# Fitting a Minibinder to a Spi Protease Inhibitor Domain

How do we cover oily side chains when acidic ones sit right beside them? That is the problem posed by this site on a Spi protease inhibitor domain-containing protein from Prevotella sp. 885. Its phenylalanines and leucines favor burial, while its aspartates and glutamate need water or polar partners.

Target sequence: MVVSLFFRKFAAKIRLMQVSKKILNFVSENLGSAYSVSPIGEMDGDSCFSAYIKNEKTGFPVALVLDSNGKITDFEGFLALDVIASFKKN

Starting minibinder, 92 residues: SKKMKLLYEAQELYKLIKNSKDDKEKLEYELEYAKIRAELFRLSGIFPDEVIDNWYLQQSDWIEKGLDATPEERKKVFEKLDEIDFKLHFGN

Folding the sequences together gives this model.
Amino acid sequence: MVVSLFFRKFAAKIRLMQVSKKILNFVSENLGSAYSVSPIGEMDGDSCFSAYIKNEKTGFPVALVLDSNGKITDFEGFLALDVIASFKKN
Amino acid sequence: SKKMKLLYEAQELYKLIKNSKDDKEKLEYELEYAKIRAELFRLSGIFPDEVIDNWYLQQSDWIEKGLDATPEERKKVFEKLDEIDFKLHFGN
């Protein structure tokens, strides 16, 4: 039981790292290194993230969706705000 | 899923609006974009229906004005559409 729990935690950590690397690579390549990325939740099982320029107050955030096939779609402008707002609770 | 399908359709309309070089075409896309976004707002549940309805009426009213406007007047229309969106997300 203890060994099995360790492997489950280790496997979950590896999956999280892979998702983070994919998103970080996409952000670095398409948005720039100044963006900070945070998970915001899931939409129908697809992982969702927000990306903000660190210490920049003049830019809109970007919303990102990673689908089950590994495809990343970015959403900009007010549509990005729509996506991010859908994960906020009172 | 319905929510994801609408989100990807909204993304395609965003791209069409961004890349269009014809203001009337932009406004026609803006109307469809507002329709899809209103549905997404309802599915998300973060805004009361009354807020969504009022937002959509403001969007559609300004879009219709823009379709009949001069090119100079359309600049103000596009600014108003952004102002309405800003108020929805950040306003009172």
């Amino acid at each position: 039981m203890v060994v099995s729990l360790f492997f489950r935690k280790f496997a979950a950590k590896i999956r999280l790292m892979q998702v983070s690397k994919k998103i970080l690579n996409f952000v670095s390549e398409n948005l720039g290194s100044a963006y900070s990325v945070s998970p915001i939740g899931e939409m129908d099982g697809d992982s969702c993230f927000s990306a903000y320029i660190k210490n920049e107050k003049t830019g809109f955030p970007v919303a990102l969706v990673l689908d089950s096939n590994g495809k990343i779609t970015d959403f900009e402008g007010f549509l990005a705000l729509d996506v991010i707002a859908s994960f906020k609770k009172n | 899923s319905k929510k994801m399908k609408l989100l990807y359709e909204a993304q395609e309309l965003y791209k069409l609006i961004k890349n269009s070089k014809d203001d009337k075409e932009k406004l026609e896309y803006e109307l469809e974009y507002a329709k899809i976004r209103a549905e997404l707002f309802r599915l998300s549940g973060i805004f009361p229906d009354e807020v969504i309805d009022n937002w959509y009426l403001q969007q559609s009213d300004w879009i219709e004005k823009g379709l009949d406007a001069t090119p100079e007047e359309r600049k103000k229309v596009f600014e108003k559409l952004d102002e309405i969106d800003f108020k929805l997300h950040f306003g009172n």

Every structure and binding outcome here is a computed prediction, not a measurement. Each variant is built on the best design so far, called the template, and compared with it. Residues belong to the binder unless marked as the target's.

## Phe41 to Thr

Problem: Phe41, in helix 2, rests against target Asp82. Is predicted binding stronger or weaker with threonine?

Solution: Weaker. Threonine hardly reaches the aspartate, so it probably covers too little of the surface the ring occupied.

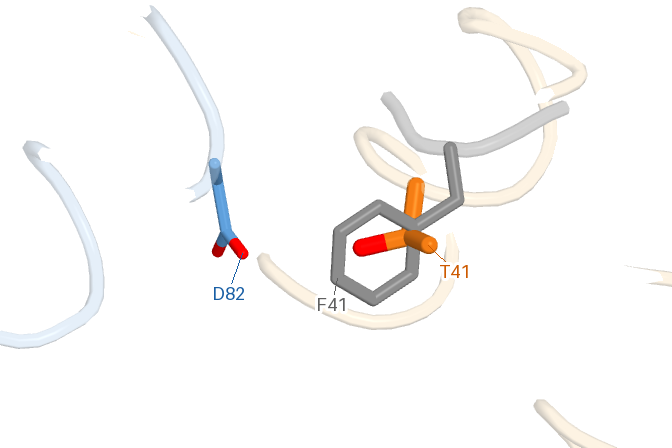
Phe41 to Thr beside target Asp82, with the old side chain gray, the new one orange and the target blue. The close-ups each come from a single predicted structure, whose polar contacts are dashed; the text follows the consensus of the predictions, so the two can differ.

## Glu30 to Asn

Problem: Glu30, in helix 2, has no lasting target contact. What's the verdict on asparagine?

Solution: Neutral: predicted binding is essentially unchanged, and the template stays. Asparagine makes no contact either, suggesting this charge matters little.

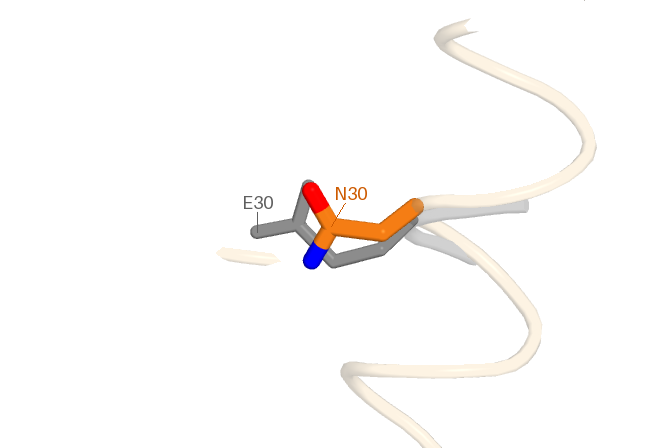
Glu30 to Asn, with no target residue close enough to draw.

## Gly45 to Asn

Problem: Gly45 sits in a loop without engaging the target. Would an asparagine variant bind less well?

Solution: No, it is predicted to bind better, and becomes the template. Asn45 finds no steady partner, while Met4, Leu7 and Gln11 each lose an interaction, so the contacts don't explain the gain.

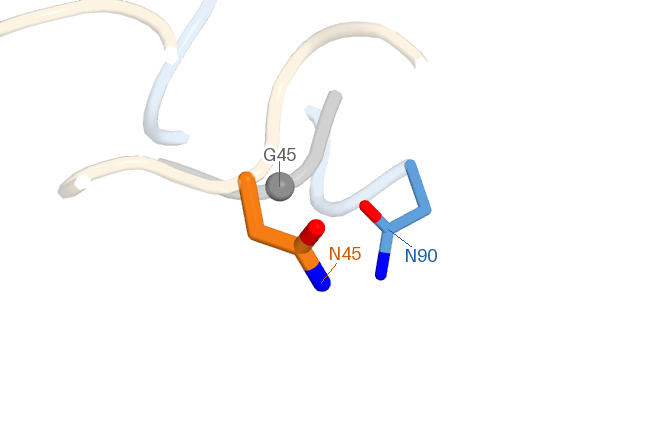
Gly45 to Asn, near target Asn90.

## Tyr14 to Phe, Lys18 to Ile, Leu40 to Gln, Phe86 to Ala

Problem: In helix 1, Tyr14 leans on target Glu76 and Lys18 forms a salt bridge with it. Leu40 grazes target Leu79, and Phe86 grazes target Phe78. What's the binding verdict on these four edits?

Solution: Unfavorable: weaker predicted binding. Ala86 meets target Phe78, but the other three new residues have no steady contact. Leaving the target glutamate without these partners plausibly hurts, though no edit is isolated.

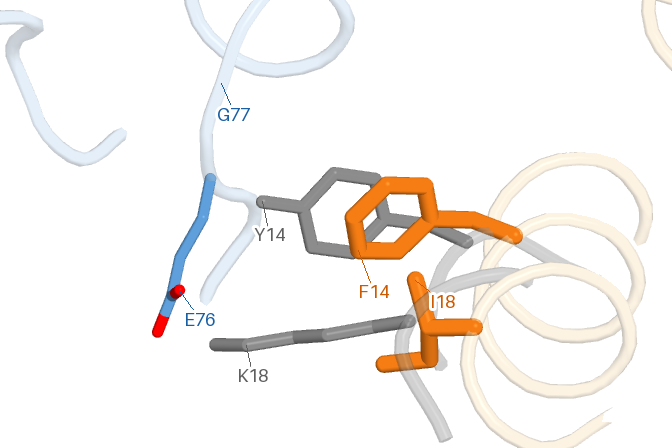
Tyr14 to Phe and Lys18 to Ile, near target Glu76 and Gly77.

## Asp85 to Ser

Problem: Asp85, in helix 4, lies against target Phe78. Would serine strengthen the grip?

Solution: No, it weakens the modelled grip. Serine touches the same ring, so the contacts leave the loss unexplained.

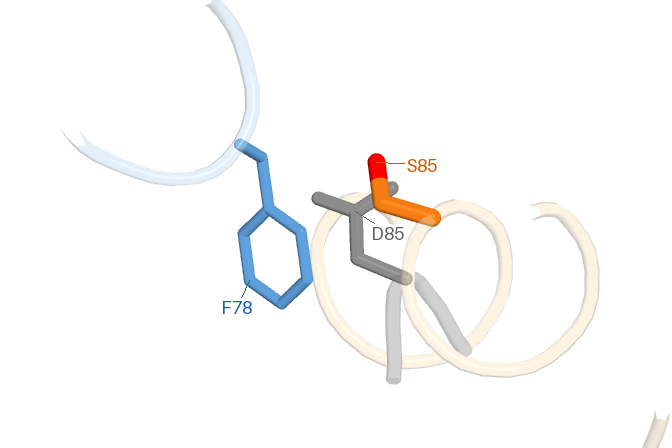
Asp85 to Ser, beside target Phe78.

## Ile46 to Val

Problem: Loop residue Ile46 has no stable target contact in this template. Does valine cost us anything?

Solution: No, it gains predicted binding and is carried forward. Valine also stays clear, but Leu7 now meets target Leu79, and Phe86 settles against target Phe78. Perhaps the smaller side chain helps the helices seat.

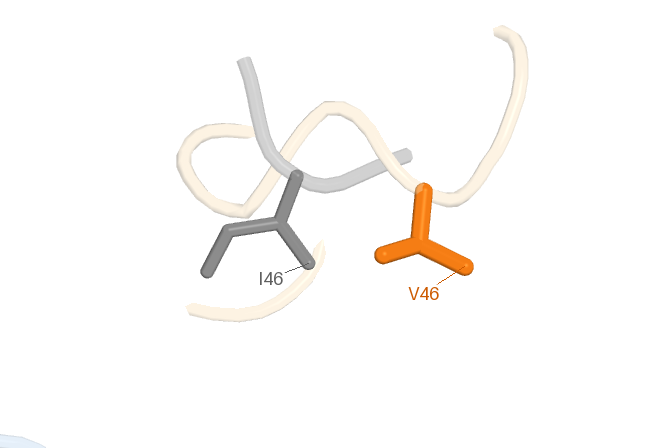
Ile46 to Val, with the old binder laid onto the new pose and no target residue close enough to draw.

## Lys3 to Leu, Leu7 to Met, Tyr8 to Phe, Gln11 to Trp

Problem: Along helix 1, Lys3 brushes target Asp82 and Ser86; Leu7 covers target Leu79, Asp82 and Val83; and Tyr8 meets target Thr73 and Phe75. Gln11 touches target Asp74, Phe75 and Leu79 and hydrogen-bonds to target Glu76. With all four edited, is binding stronger or weaker?

Solution: Neither; it is predicted to be about equal, so the template stays. Leu3 reaches target Met43, Met7 meets target Phe75, Val83 and Phe87, and Phe8 keeps tyrosine's partners. Trp11 spreads widely but lacks glutamine's hydrogen bonds. New nonpolar packing may offset lost polar interactions.

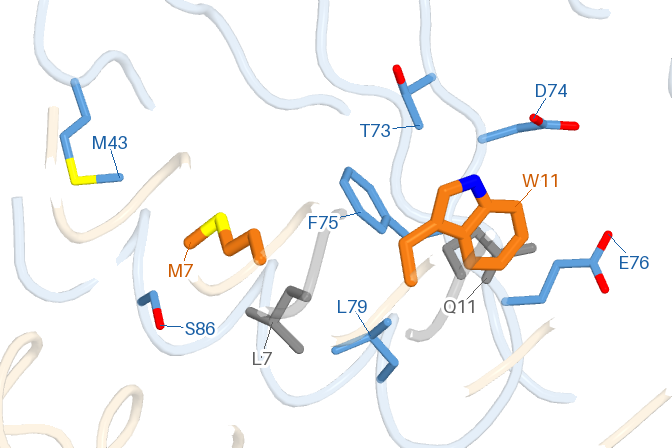
Gln11 to Trp and Leu7 to Met, with target residues including Phe75, Glu76 and Leu79.

## Ser44 to Ala

Problem: Ser44, in helix 2, has no persistent target partner. What's the verdict on alanine?

Solution: Unfavorable, with far weaker predicted binding. Alanine has no partner here either, so direct contacts cannot account for the drop.

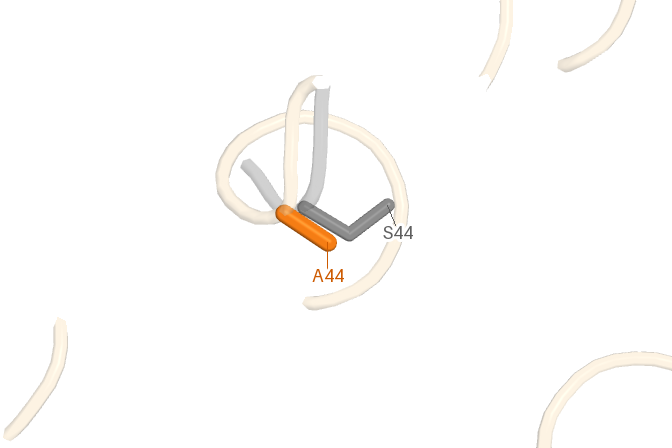
Ser44 to Ala, with no target residue close enough to draw.

## Tyr8 to Ala, Gln11 to Glu, Leu40 to Ile, Asp85 to Ala

Problem: Tyr8 and Gln11 cover the target from Thr73 to Glu76. Leu40 skims target Leu79 and Asp82, while Asp85 touches target Phe78 near the like-charged target Asp82. Would this variant bind less well?

Solution: Yes, far less well in the prediction, and no reliable bound arrangement emerges. Removing a ring and placing an acid among acids are plausible causes, but we cannot separate the edits.

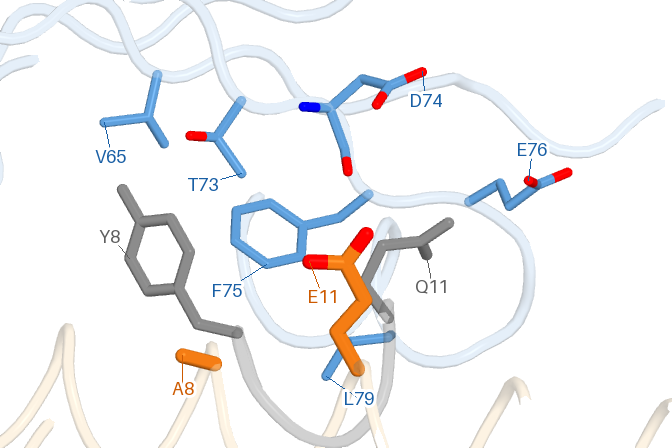
Gln11 to Glu and Tyr8 to Ala, with target residues including Thr73, Asp74, Phe75 and Glu76.

## Met4 to Leu

Problem: Met4, in helix 1, nestles against target Met43, Val83 and Phe87. What's the binding verdict on leucine?

Solution: Unfavorable: much weaker computed binding. The binder shifts, Leu4 meets target Met43 and Asp44, and Leu7 leaves target Leu79. In this template, branched leucine may be unable to follow flexible methionine's path.

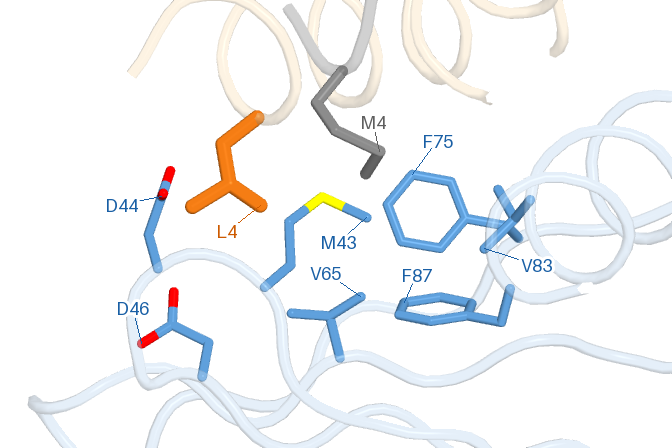
Met4 to Leu, with target residues including Met43, Asp44, Val83 and Phe87.

## Leu7 to Asp

Problem: Leu7 lies on target Leu79, Asp82 and Val83. Would aspartate strengthen the grip?

Solution: No, it greatly weakens the predicted grip. Asp7 ends up against target Phe75 as the binder moves, and Met4 loses its former partners. Burying a carboxylate on this oily patch is probably costly.

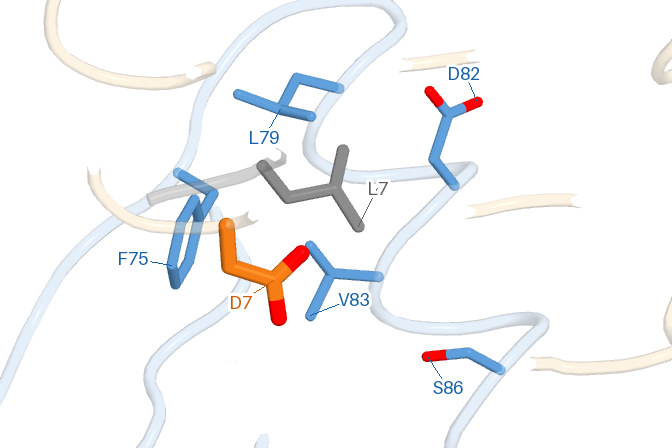
Leu7 to Asp, with target Phe75, Leu79, Asp82, Val83 and Ser86.

## Leu40 to Phe, Asp82 to Met, Phe86 to Trp, His89 to Met

Problem: Leu40 only skims the target. In helix 4, binder Asp82, Phe86 and His89 surround target Phe78, and His89 also hydrogen-bonds to target Asp82. Do these edits cost us anything?

Solution: Yes, much predicted binding is lost. All three helix 4 replacements still touch target Phe78, and Phe40 gains partners including target Met43 and Val83. However, the binder shifts and histidine's hydrogen bond disappears. Added bulk may spoil the fit, though no single edit can be blamed.

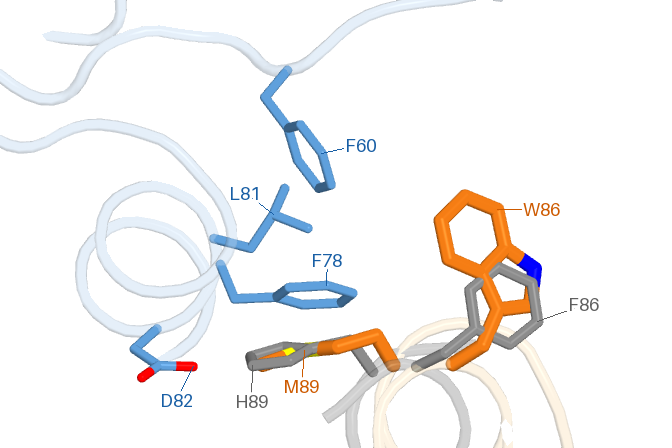
His89 to Met and Phe86 to Trp, with target Phe60, Phe78, Leu81 and Asp82.

## Tyr14 to Trp, Lys15 to Glu, Leu40 to Met, Phe86 to Gly

Problem: Tyr14 touches target Glu76, Lys15 forms a salt bridge with target Asp74, Leu40 brushes target Leu79, and Phe86 meets target Phe78. Is this variant's binding stronger or weaker?

Solution: Weaker, by prediction. The binder shifts, Glu15 sits near target Glu76, and the other new residues make only glancing contact. Charge repulsion and thinner packing may both contribute.

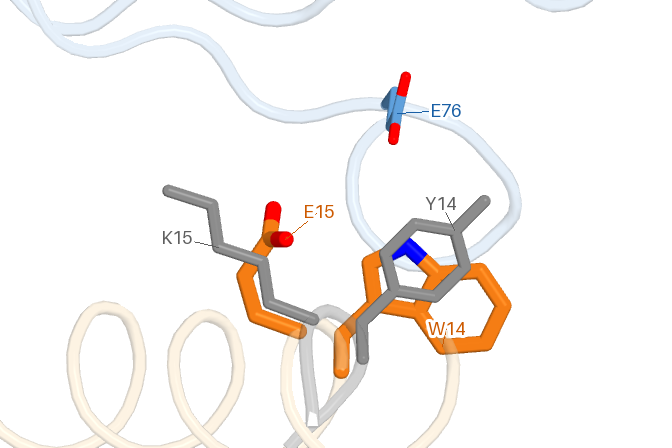
Lys15 to Glu and Tyr14 to Trp near target Glu76, with the old binder laid onto the new pose.

## Asp82 to Asn

Problem: Binder Asp82 rests on target Phe78. What's the verdict on its uncharged counterpart?

Solution: Unfavorable, with weaker modelled binding. Asn82 scarcely reaches the ring, and the binder shifts, taking Met4 off target Val83 and Phe87. Aspartate may help maintain the binder's orientation.

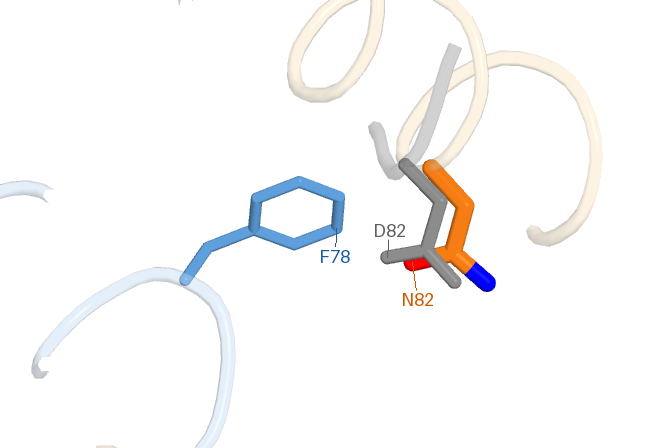
Binder Asp82 to Asn, beside target Phe78.

## Met4 to Leu, Gln11 to Asn, Ser44 to Ala, Leu57 to Lys

Problem: Met4 touches target Met43, Val83 and Phe87, and Gln11 hydrogen-bonds to target Glu76. Neither Ser44 nor Leu57, in helix 3, engages the target. Would this variant bind less well?

Solution: No, it is predicted to bind better, and all four edits enter the template. The binder shifts, and Lys2, Lys3 and Leu4 hydrogen-bond through their backbones to target Asp44. Leu4 also fits against target Met43, Asp46 and Val65. Asn11 hydrogen-bonds to the backbone of target Asp74, Ala44 meets target Ser86, and Lys57 stays clear.

Met4 to Leu and Ser44 to Ala each fare badly alone, so the combination probably supports a new seating that neither achieves separately.

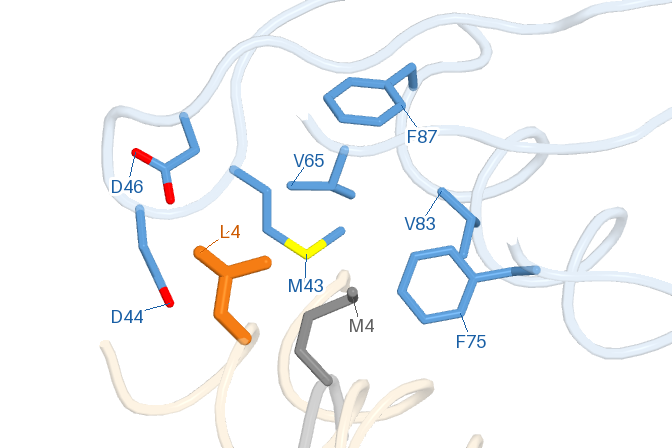
Met4 to Leu, with target residues including Met43, Asp44, Asp46 and Val65.

## Lys3 to Arg

Problem: Lys3 lies against target Met43, its backbone hydrogen-bonded to target Asp44. Would arginine strengthen the grip?

Solution: No, predicted binding stays roughly where it was, and we keep lysine. Arginine retains both interactions and adds a hydrogen bond to target Ser86, which may merely replace one with water.

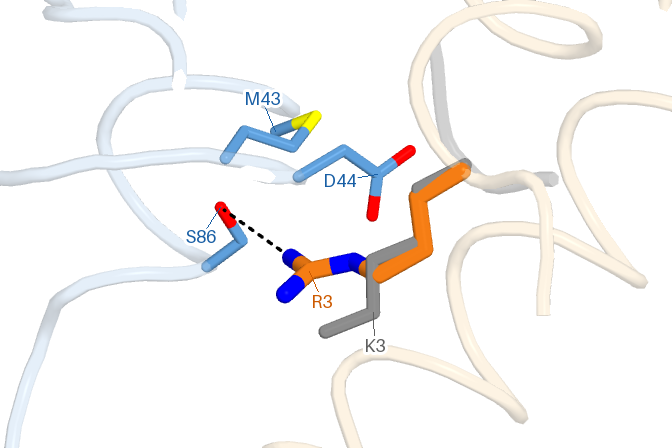
Lys3 to Arg, with target Met43, Asp44 and Ser86.

## Leu7 to Glu, Arg37 to Leu, Asp85 to Ile, Phe90 to Tyr

Problem: Leu7 sits among target Met43, Phe75, Leu79 and Val83. Arg37, in helix 2, forms a salt bridge with target Asp82, while Asp85 and Phe90 touch target Phe78 and Leu81, respectively. Do these edits cost us binding?

Solution: Yes, the predicted loss is large. The binder shifts, Leu37 and Ile85 touch target Phe78, and Tyr90 disengages. Target Asp82 loses its arginine and now faces Glu7, although Lys3 pairs with it. Repulsion and lost hydrophobic packing are likely contributors, but the edits act together.

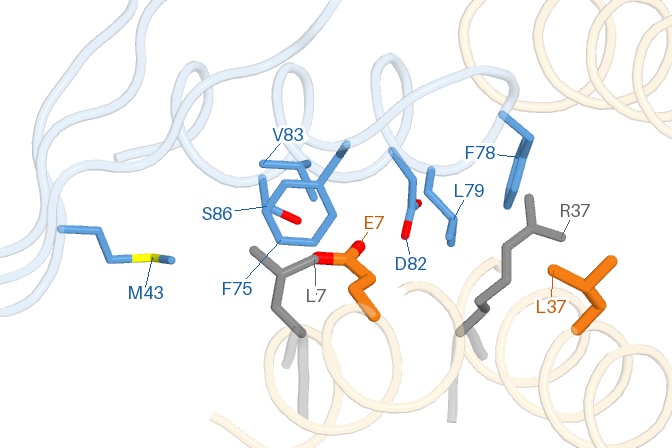
Leu7 to Glu and Arg37 to Leu, with target residues including Phe78, Leu79, Asp82 and Val83.

## What this target wants

The best design carries Met4 to Leu, Gln11 to Asn, Ser44 to Ala, Gly45 to Asn, Ile46 to Val and Leu57 to Lys. It is predicted to bind far better than the start, with a confidently modelled interface.

Final sequence: SKKLKLLYEANELYKLIKNSKDDKEKLEYELEYAKIRAELFRLANVFPDEVIDNWYKQQSDWIEKGLDATPEERKKVFEKLDEIDFKLHFGN

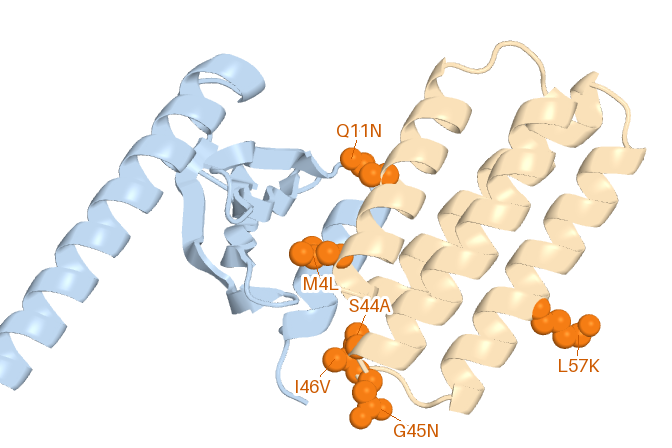
The final complex, with the target pale blue, the binder pale orange and side chains that differ from the start as orange spheres.

The predictions favor a hydrophobic center with polar partners around it. Helix 1 supplies Leu4, Leu7 and an aromatic residue at position 8 to the patch around target Met43, Val65, Phe75 and Leu79. Helix 4 covers target Phe78 and Leu81 with Phe86, His89 and Phe90, and its aspartates at 82 and 85 outperform the single replacements tried. Position 41 favors phenylalanine over threonine.

The favored design also attends to the target's acids: backbone hydrogen bonds from positions 2 to 4 for target Asp44, Tyr14 and Lys18 for target Glu76, and Arg37 and His89 for target Asp82. Asn11 offers an amide to the target's backbone, while Asn45 and Val46 seem to help indirectly from the loop.

The predictions disfavor an acid at position 7 and combinations that strip the target's acids of their partners. They also caution against judging an edit in only one setting: Leu4 and Ala44 are favored only as part of the set with Asn11 and Lys57.